Mutations in a minibinder designed against RsbW

The target is the bacterial serine/threonine-protein kinase RsbW.

Target sequence: MSEAHVSDRIEVDAKTQNLAKVREFLHGTIKRSALPAVDINKVVLAVDEAVANIIQHGYAGRDDGKIEVQIDADDKRFTIRVIDSGISYDTARGADANKDLDMKAHVTAGSKRGLGLFIMRKVMDEVRYDSKEGQQNVLTLVKNIKA

Starting binder sequence: SPRVQMVKDHLESLSEENLEYRLQPGFFMLDKIREALEEIPREDLPPEERRIVDDFVAALKRATTSVTRREAVDRFKADMRAYNAANQ

This is the structural model for those sequences.
């Protein structure tokens, strides 16, 4: 095998008790990937921030929300997509989820989801949020794999 | 200050289990928070809040285990709660 390729997914109910399931899924897929050991906890932290944020804010205490986590990795990139159908990040208050803001600007933009995106941007190489009214929200997280 | 308050609110938003998970050695949440707090110009912080932040940053630099990291976080949360109560 000249390259390590991973393509896998899990879907869970958007409930706090399912964070452990997502963590186990993530660790299992990381073991099959080329992701270096020094980057494992960065990826785990970012995904944990994303999923916990959706549980806390995306469905506002509802028990019927779903979260899907997709992983696509090769020898150059470890890509995670976190997908939900809940309330999108509140960018209408001047927060642009795709801007790489320093902490002062992030706070000024008034993000209702706290420091989650700021922390994700500090540990991941790419953070992209795609949201369409009435459709799924997709958070894409990328960690580059260095040889 | 709004930056310090957002850090406090973020740490308070975590469940006990989730906080313990993220406090393990090798996790970077507290490192990135410490770096962000170090970047705040000291003149932007009222003196008592400045002391709380400096104490937290120093404690995080010394903390090498999950237990000492938790002690630093718990102290920071308690100090900020007392500070906020004293200032309305």
């Amino acid at each position: 095998m000249s390259e390590a390729h991973v393509s896998d997914r899990i879907e869970v109910d958007a409930k706090t008790q399912n964070l452990a399931k997502v963590r186990e899924f993530l660790h299992g897929t990381i073991k099959r990937s080329a992701l270096p050991a020094v980057d494992i906890n960065k990826v785990v932290l970012a995904v944990d921030e994303a999923v916990a944020n959706i549980i806390q804010h995306g469905y506002a205490g509802r028990d019927d929300g779903k979260i899907e986590v997709q992983i696509d990795a090769d020898d150059k990139r470890f890509t995670i997509r976190v997908i939900d159908s809940g309330i999108s990040y509140d960018t209408a208050r001047g927060a642009d989820a795709n801007k790489d803001l320093d902490m002062k600007a992030h706070v000024t933009a008034g993000s209702k989801r706290g420091l989650g995106l700021f922390i994700m941007r500090k540990v991941m190489d790419e953070v992209r949020y795609d949201s369409k009214e009435g459709q799924q929200n997709v958070l894409t997280l990328v960690k580059n794999i260095k040889a | 200050s709004p930056r310090v308050q957002m850090v406090k609110d973020h740490l308070e938003s975590l469940s006990e289990e989730n906080l313990e998970y993220r406090l393990q050695p090798g996790f970077f949440m507290l490192d990135k928070i410490r770096e962000a707090l170090e970047e705040i110009p000291r003149e932007d912080l009222p003196p008592e809040e400045r002391r709380i932040v400096d104490d937290f940053v120093a404690a995080l630099k010394r903390a090498t285990t999950s237990v000492t990291r938790r002690e630093a976080v718990d102290r920071f949360k308690a100090d900020m709660r007392a500070y906020n109560a004293a200032n309305q």

Every structure and every effect on binding described here comes from computation, not from experiment.

1. In terms of predicted binding, p.Met6Ile with p.His10Ser makes the binder far inferior to the starting design. In the binder's first helix, Met6 lies against target His106, Val107, Gly114 and Leu115, while His10 hydrogen-bonds to target Glu49 and also touches Leu115. The candidate cannot be placed reliably on the target, perhaps because the shorter side chains fail to reach these partners.

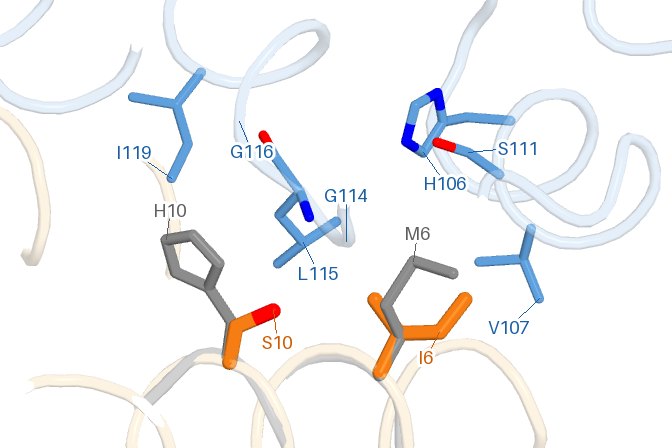
Binder p.Met6Ile and p.His10Ser overlaid on the earlier pose near target Val107 and Leu115, with old side chains gray, new ones orange and target residues blue. Dashes in these pictures mark polar contacts in a single prediction; the text counts only contacts that most of the models share.

2. What p.Phe28Pro and p.Ala36Gly do to modelled binding is weaken it greatly. In the starting binder's third helix, Phe28 rests on target Lys42 and Ala36 on target Phe118. No dependable complex emerges for the candidate. Glycine removes a methyl group and tends to loosen helices, a possible cause, although this pair does not separate the two mutations.

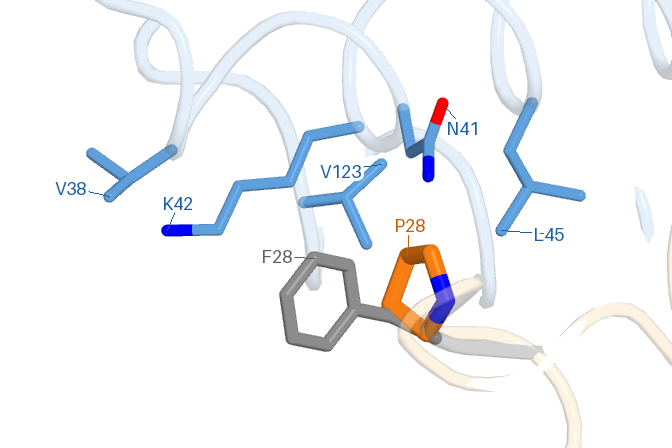
Binder p.Phe28Pro overlaid on the earlier pose near target Asn41, Lys42 and Leu45.

3. With p.Arg3Phe and p.Phe28Pro in place, the binder is predicted to bind far better than the start. Binder Arg3 touches target Met103, Lys104 and Val107; Phe3 gives up Lys104 but adds Leu115 and Phe118, a nonpolar patch that should suit an aromatic ring. Binder Pro28 keeps target Lys42 and adds Asn41 and Leu45. Elsewhere, binder Phe27 gains target Leu45, and binder Glu17 loses its salt bridge to target Arg23. Proline is evidently acceptable here, casting suspicion on the glycine in candidate 2. Both mutations are carried forward.

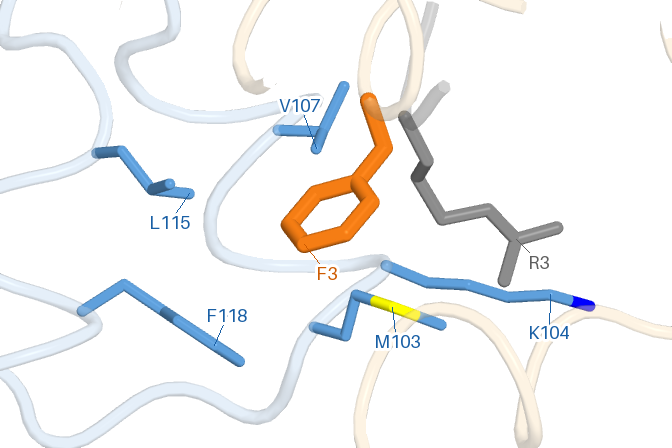
Binder p.Arg3Phe among target Met103, Val107, Leu115 and Phe118.

4. In computed binding, p.Ser13Thr with p.Lys32Phe makes the binder inferior to the best design so far. Binder residue 13 keeps its backbone hydrogen bond to target Gln56. Binder Lys32 touches target Lys122 and Val123, whereas Phe32 touches Phe118, Ile119 and Lys122. The ring may displace its neighbours, since binder Phe27, Pro28 and Ala36 part from target Asn41, Lys42 and Phe118, respectively.

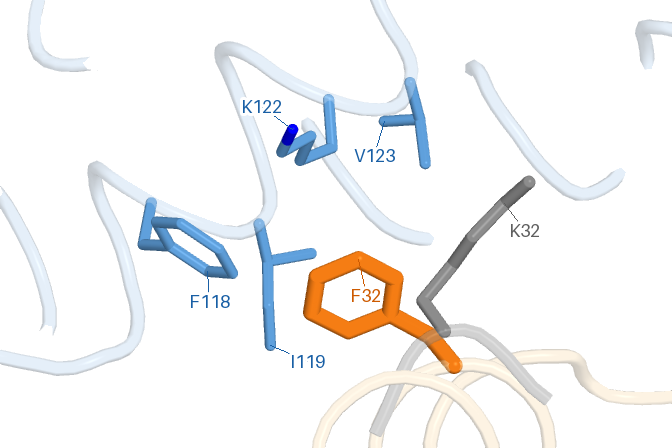
Binder p.Lys32Phe beside target Phe118, Ile119, Lys122 and Val123.

5. The expected effect of p.Phe27Leu and p.Lys32Asp is to weaken binding sharply. Phe27, in a binder loop, covers target Asn41, Val44 and Leu45, and binder Lys32 lies along target Lys122 and Val123. The candidate's position on the target is uncertain. Leucine offers less surface than phenylalanine, and a short, charged aspartate probably replaces lysine's hydrocarbon stem poorly.

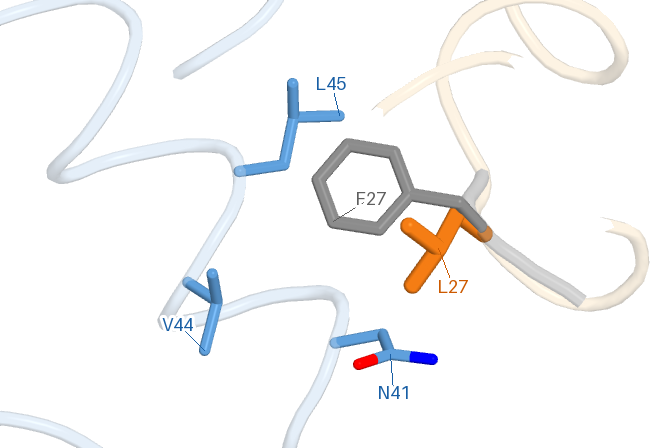
Binder p.Phe27Leu overlaid on the earlier pose near target Asn41, Val44 and Leu45.

6. Carrying p.Arg22Leu and p.Phe27Tyr, the binder is predicted to bind far worse. Arg22, in its second helix, forms salt bridges with target Asp48 and Glu49 that leucine cannot make. Tyrosine adds a polar hydroxyl to a ring that sits against nonpolar target Val44 and Leu45. Either could be costly, but the modelled complex is too uncertain to tell.

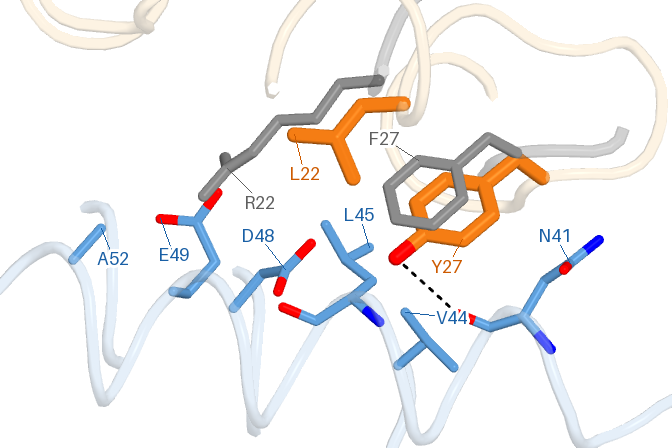
Binder p.Arg22Leu and p.Phe27Tyr with target Val44, Leu45, Asp48 and Glu49.

7. For modelled binding, p.His10Thr with p.Phe27Val leaves the binder far below the best design so far. No trustworthy binding arrangement is found. Both mutations exchange a ring for a small branched side chain, which probably falls short of target Glu49 from binder position 10 and covers less of target Val44 and Leu45 from position 27.

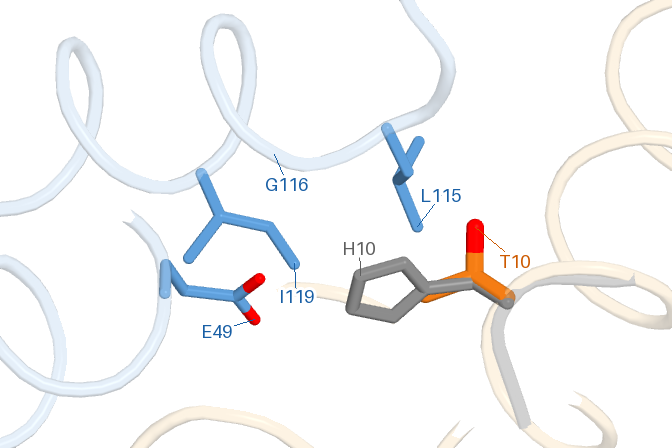
Binder p.His10Thr overlaid on the earlier pose near target Glu49 and Leu115.

8. What p.Tyr21Ile and p.Met29Arg do to predicted binding is weaken it severely. Binder Tyr21 rests against target Arg23 and Val44 and hydrogen-bonds to His27, while binder Met29 touches target Leu45. The new contacts cannot be assigned reliably. Isoleucine lacks the hydrogen-bonding hydroxyl, and arginine would bring charge to a nonpolar contact, so both may contribute.

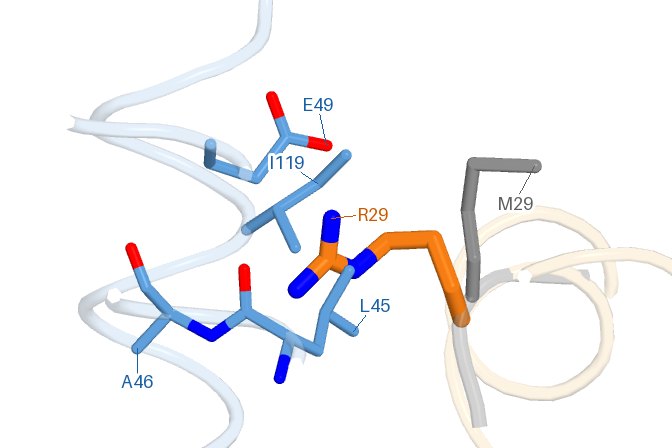
Binder p.Met29Arg overlaid on the earlier pose near target Leu45, Glu49 and Ile119.

9. With p.Glu17Asn and p.Asn18Ser, the binder is expected to bind far worse. Binder residue 17 has no stable target partner before or after. Binder Asn18 hydrogen-bonds to target Arg23, whereas Ser18 only grazes Leu19 and Arg23. The missing bond is a likely cause, although binder Pro28 and Lys32 also lose target Lys42 and Lys122, respectively.

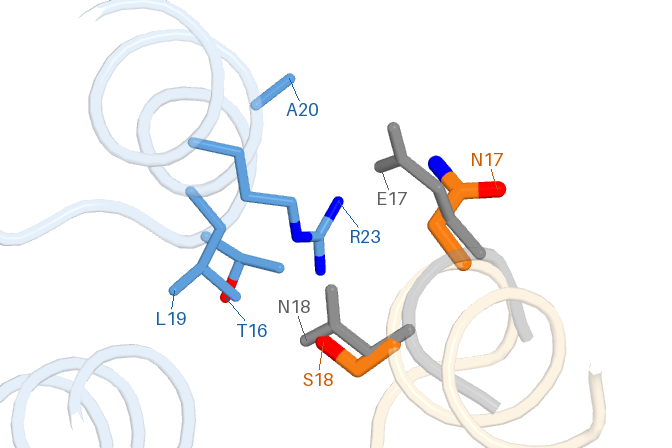
Binder p.Glu17Asn and p.Asn18Ser near target Thr16, Leu19, Ala20 and Arg23.

10. In predicted affinity, p.His10Ser with p.Phe27Ser makes the binder far inferior to the best design so far. The candidate finds no well-defined position on the target. Serine is presumably too small to reproduce either binder His10's hydrogen bond to target Glu49 or binder Phe27's broad contact with target Asn41, Val44 and Leu45.

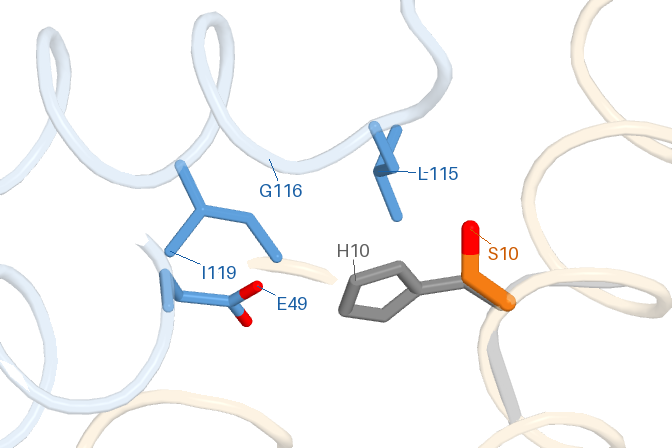
Binder p.His10Ser overlaid on the earlier pose near target Glu49, Leu115 and Ile119.

11. The computed effect of p.Gly26His and p.Lys32Ile is to strengthen binding. Binder loop residue 26 only brushes target Asn41 in either form. Binder Ile32 keeps target Lys122 and trades Val123 for Ile119, plausibly improving nonpolar packing while removing a positive charge beside that lysine. Binder Asn18 also gains target Leu19, while binder Pro28 loses target Lys42. Neither mutation is tested alone, and both are carried forward.

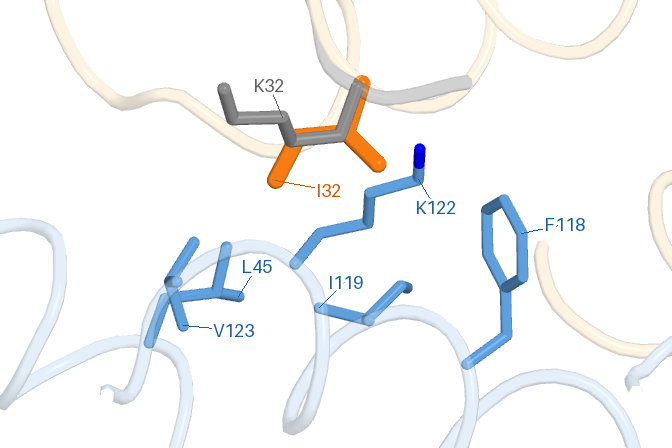
Binder p.Lys32Ile among target Phe118, Ile119, Lys122 and Val123.

12. With p.Val57Ile and p.Thr68Glu in place, the binder is predicted to bind about as well as the best design so far. These positions, in its fourth and fifth helices, make no lasting target contact before or after. Binder Phe3 picks up target Val107 and binder Ile32 picks up target Val123, without evident benefit. The mutations are not retained.

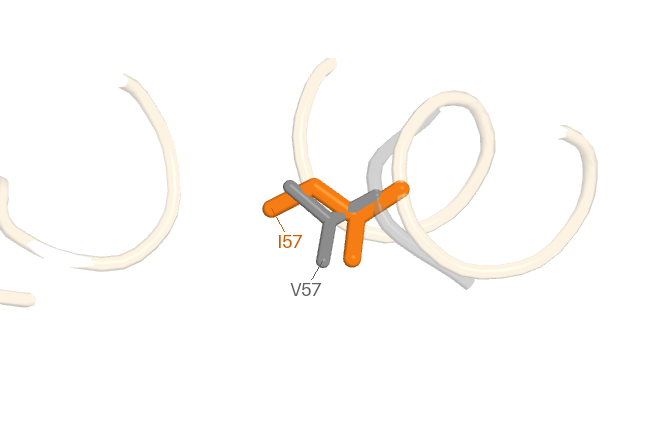
Binder p.Val57Ile, with no target residue close enough to be drawn.

13. In modelled binding, p.His10Tyr with p.Tyr21Arg puts the binder far behind the best design so far. Binder Tyr10 preserves the hydrogen bond to target Glu49 and extends to Ile119. Binder Arg21 gains a salt bridge to target Asp48, but abandons His27 and Val44 and sits close to the positive Arg23. Repulsion and the lost ring contacts probably outweigh the gains.

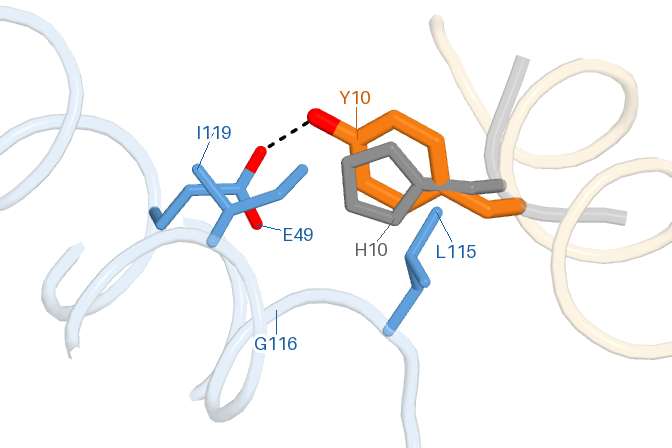
Binder p.His10Tyr beside target Glu49, Leu115 and Ile119.

14. What p.His10Ser and p.Glu17Tyr do to expected binding is weaken it greatly. Binder Ser10 touches target Leu115 and hydrogen-bonds to its backbone, but no longer bonds to Glu49. In the best design so far, binder Glu17 again forms a salt bridge with target Arg23; Tyr17 merely skims Ala20 and Arg23. Losing these links to charged residues may explain the decline.

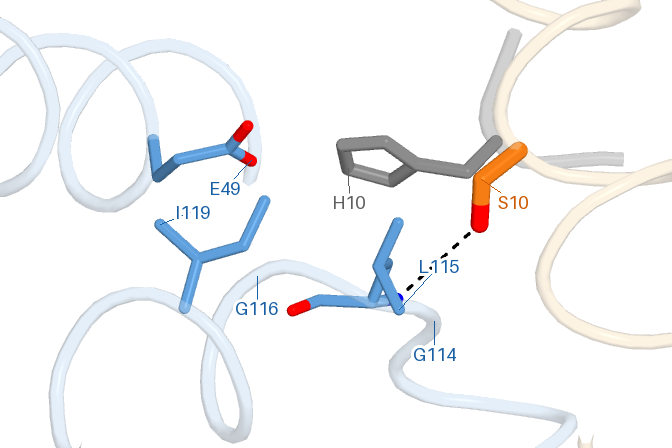
Binder p.His10Ser beside target Glu49, Gly114 and Leu115.

15. Carrying p.His10Asn and p.Phe27Thr, the binder is computed to bind far worse. Binder Asn10 stays against target Leu115 but lacks the hydrogen bond to Glu49. Binder Thr27 retains only a faint contact with target Leu45, and binder Tyr21 loses target Val44. The Val44 and Leu45 patch thus appears poorly covered without the phenyl ring.

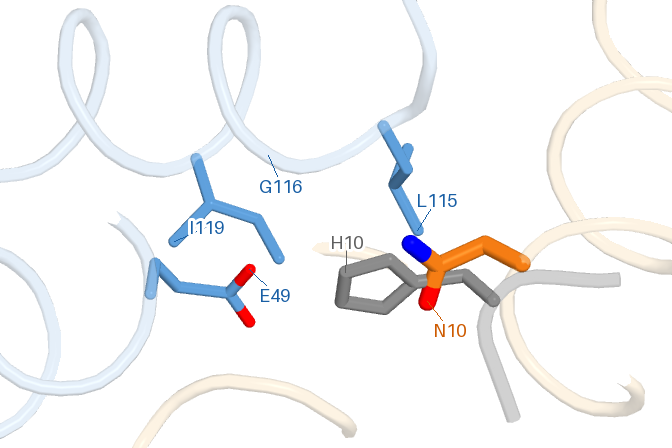
Binder p.His10Asn near target Glu49, Leu115 and Gly116.

16. In terms of predicted binding, p.His10Tyr with p.Asn18Glu leaves the binder on par with the best design so far. Binder Tyr10 keeps the bond to target Glu49 and spreads across Leu115, Gly116 and Ile119. Binder Glu18 leaves target Leu19 and Arg23 for Ala52, near the like-charged Asp48 and Glu49, while binder Asp9 gains target Lys112. Added packing may offset the less favorable charge. Neither mutation is kept.

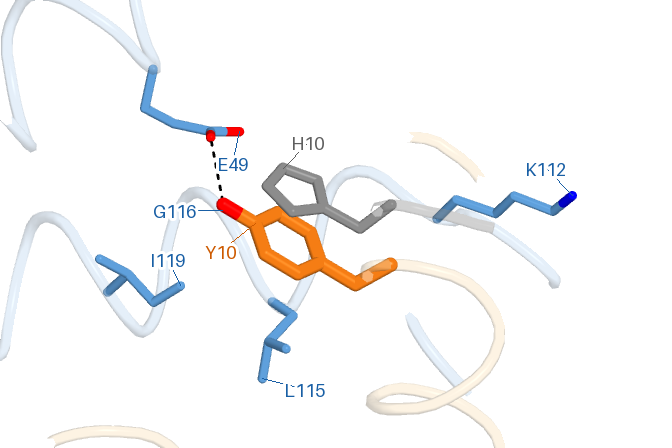
Binder p.His10Tyr among target Glu49, Lys112, Leu115, Gly116 and Ile119.

17. The modelled effect of p.Tyr21Ala and p.Ile33Thr is to weaken binding sharply. Binder Ala21 retains none of tyrosine's contacts with target Arg23, His27 and Val44, and binder Thr33 loses isoleucine's contact with target Leu115. Binder Arg22 also ends up near the like charge of target Arg23. Lost packing and repulsion probably both contribute.

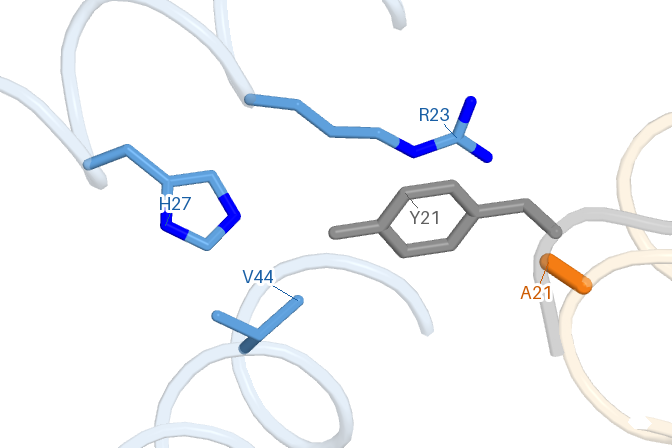
Binder p.Tyr21Ala facing target Arg23, His27 and Val44.

18. With p.His10Trp and p.Ala36Leu, the binder is predicted to bind far worse. Binder Trp10 maintains the hydrogen bond to target Glu49 and adds Ile119, while binder Leu36 keeps target Phe118 and adds Met103. Although binder Asn18 loses target Leu19, contacts mostly grow and do not explain the result. Excess bulk is one possibility.

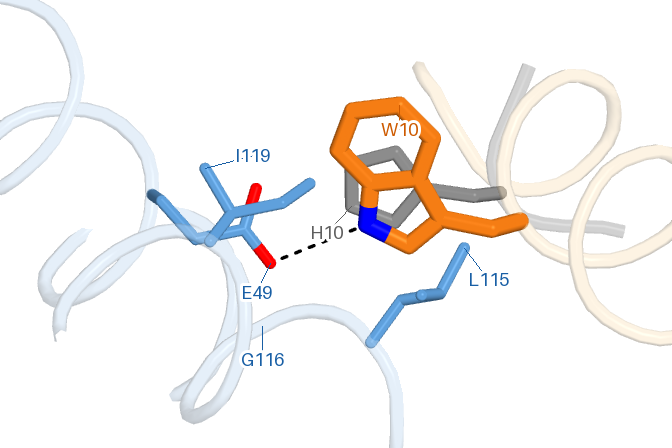
Binder p.His10Trp beside target Glu49, Leu115 and Ile119.

The best design overall is candidate 11, which carries p.Arg3Phe, p.Gly26His, p.Phe28Pro and p.Lys32Ile. Its interface is modelled with confidence, and it is predicted to bind far better than the start.

Final binder sequence: SPFVQMVKDHLESLSEENLEYRLQPHFPMLDIIREALEEIPREDLPPEERRIVDDFVAALKRATTSVTRREAVDRFKADMRAYNAANQ

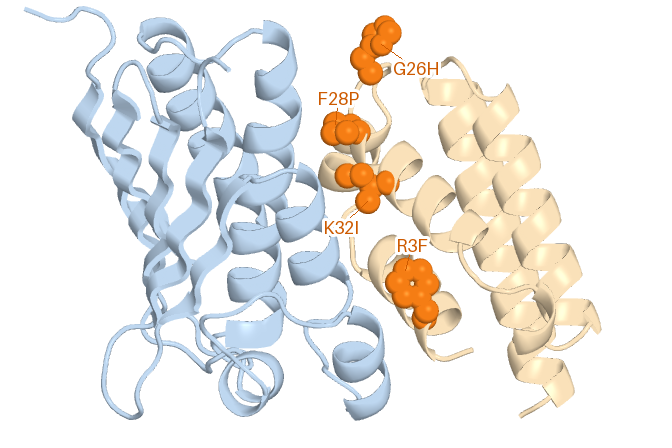
The whole final complex, with the target pale blue, the binder pale orange and side chains that differ from the start as orange spheres.

Because the mutations come in pairs, preferences at single positions are inferences. The predictions favor a binder that covers two nonpolar patches on RsbW. Around target Val107, Leu115, Phe118 and Ile119, they favor binder Phe3, Met6, Ile32, Ile33 and a small Ala36. Around target Val44 and Leu45, they favor the ring of binder Phe27, followed by Pro28 and an uncharged Met29.

Among polar contacts, the predictions favor a residue at binder position 10 that hydrogen-bonds to target Glu49: histidine, or possibly tyrosine. They also favor binder Arg22 opposite target Asp48 and Glu49, binder Tyr21 reaching target His27 and Val44, and binder Glu17 and Asn18 engaging target Arg23, although Glu18 is tolerated alongside Tyr10.

Predicted binding falls in candidates that shrink binder positions 10, 21 or 27, remove the charge at 22, or place arginine at 21 or 29. It also falls in those with aspartate or phenylalanine at 32, or glycine or leucine at 36. Extra contacts alone do not ensure improvement; the predictions favor side chains matched in size and charge to the surface they face.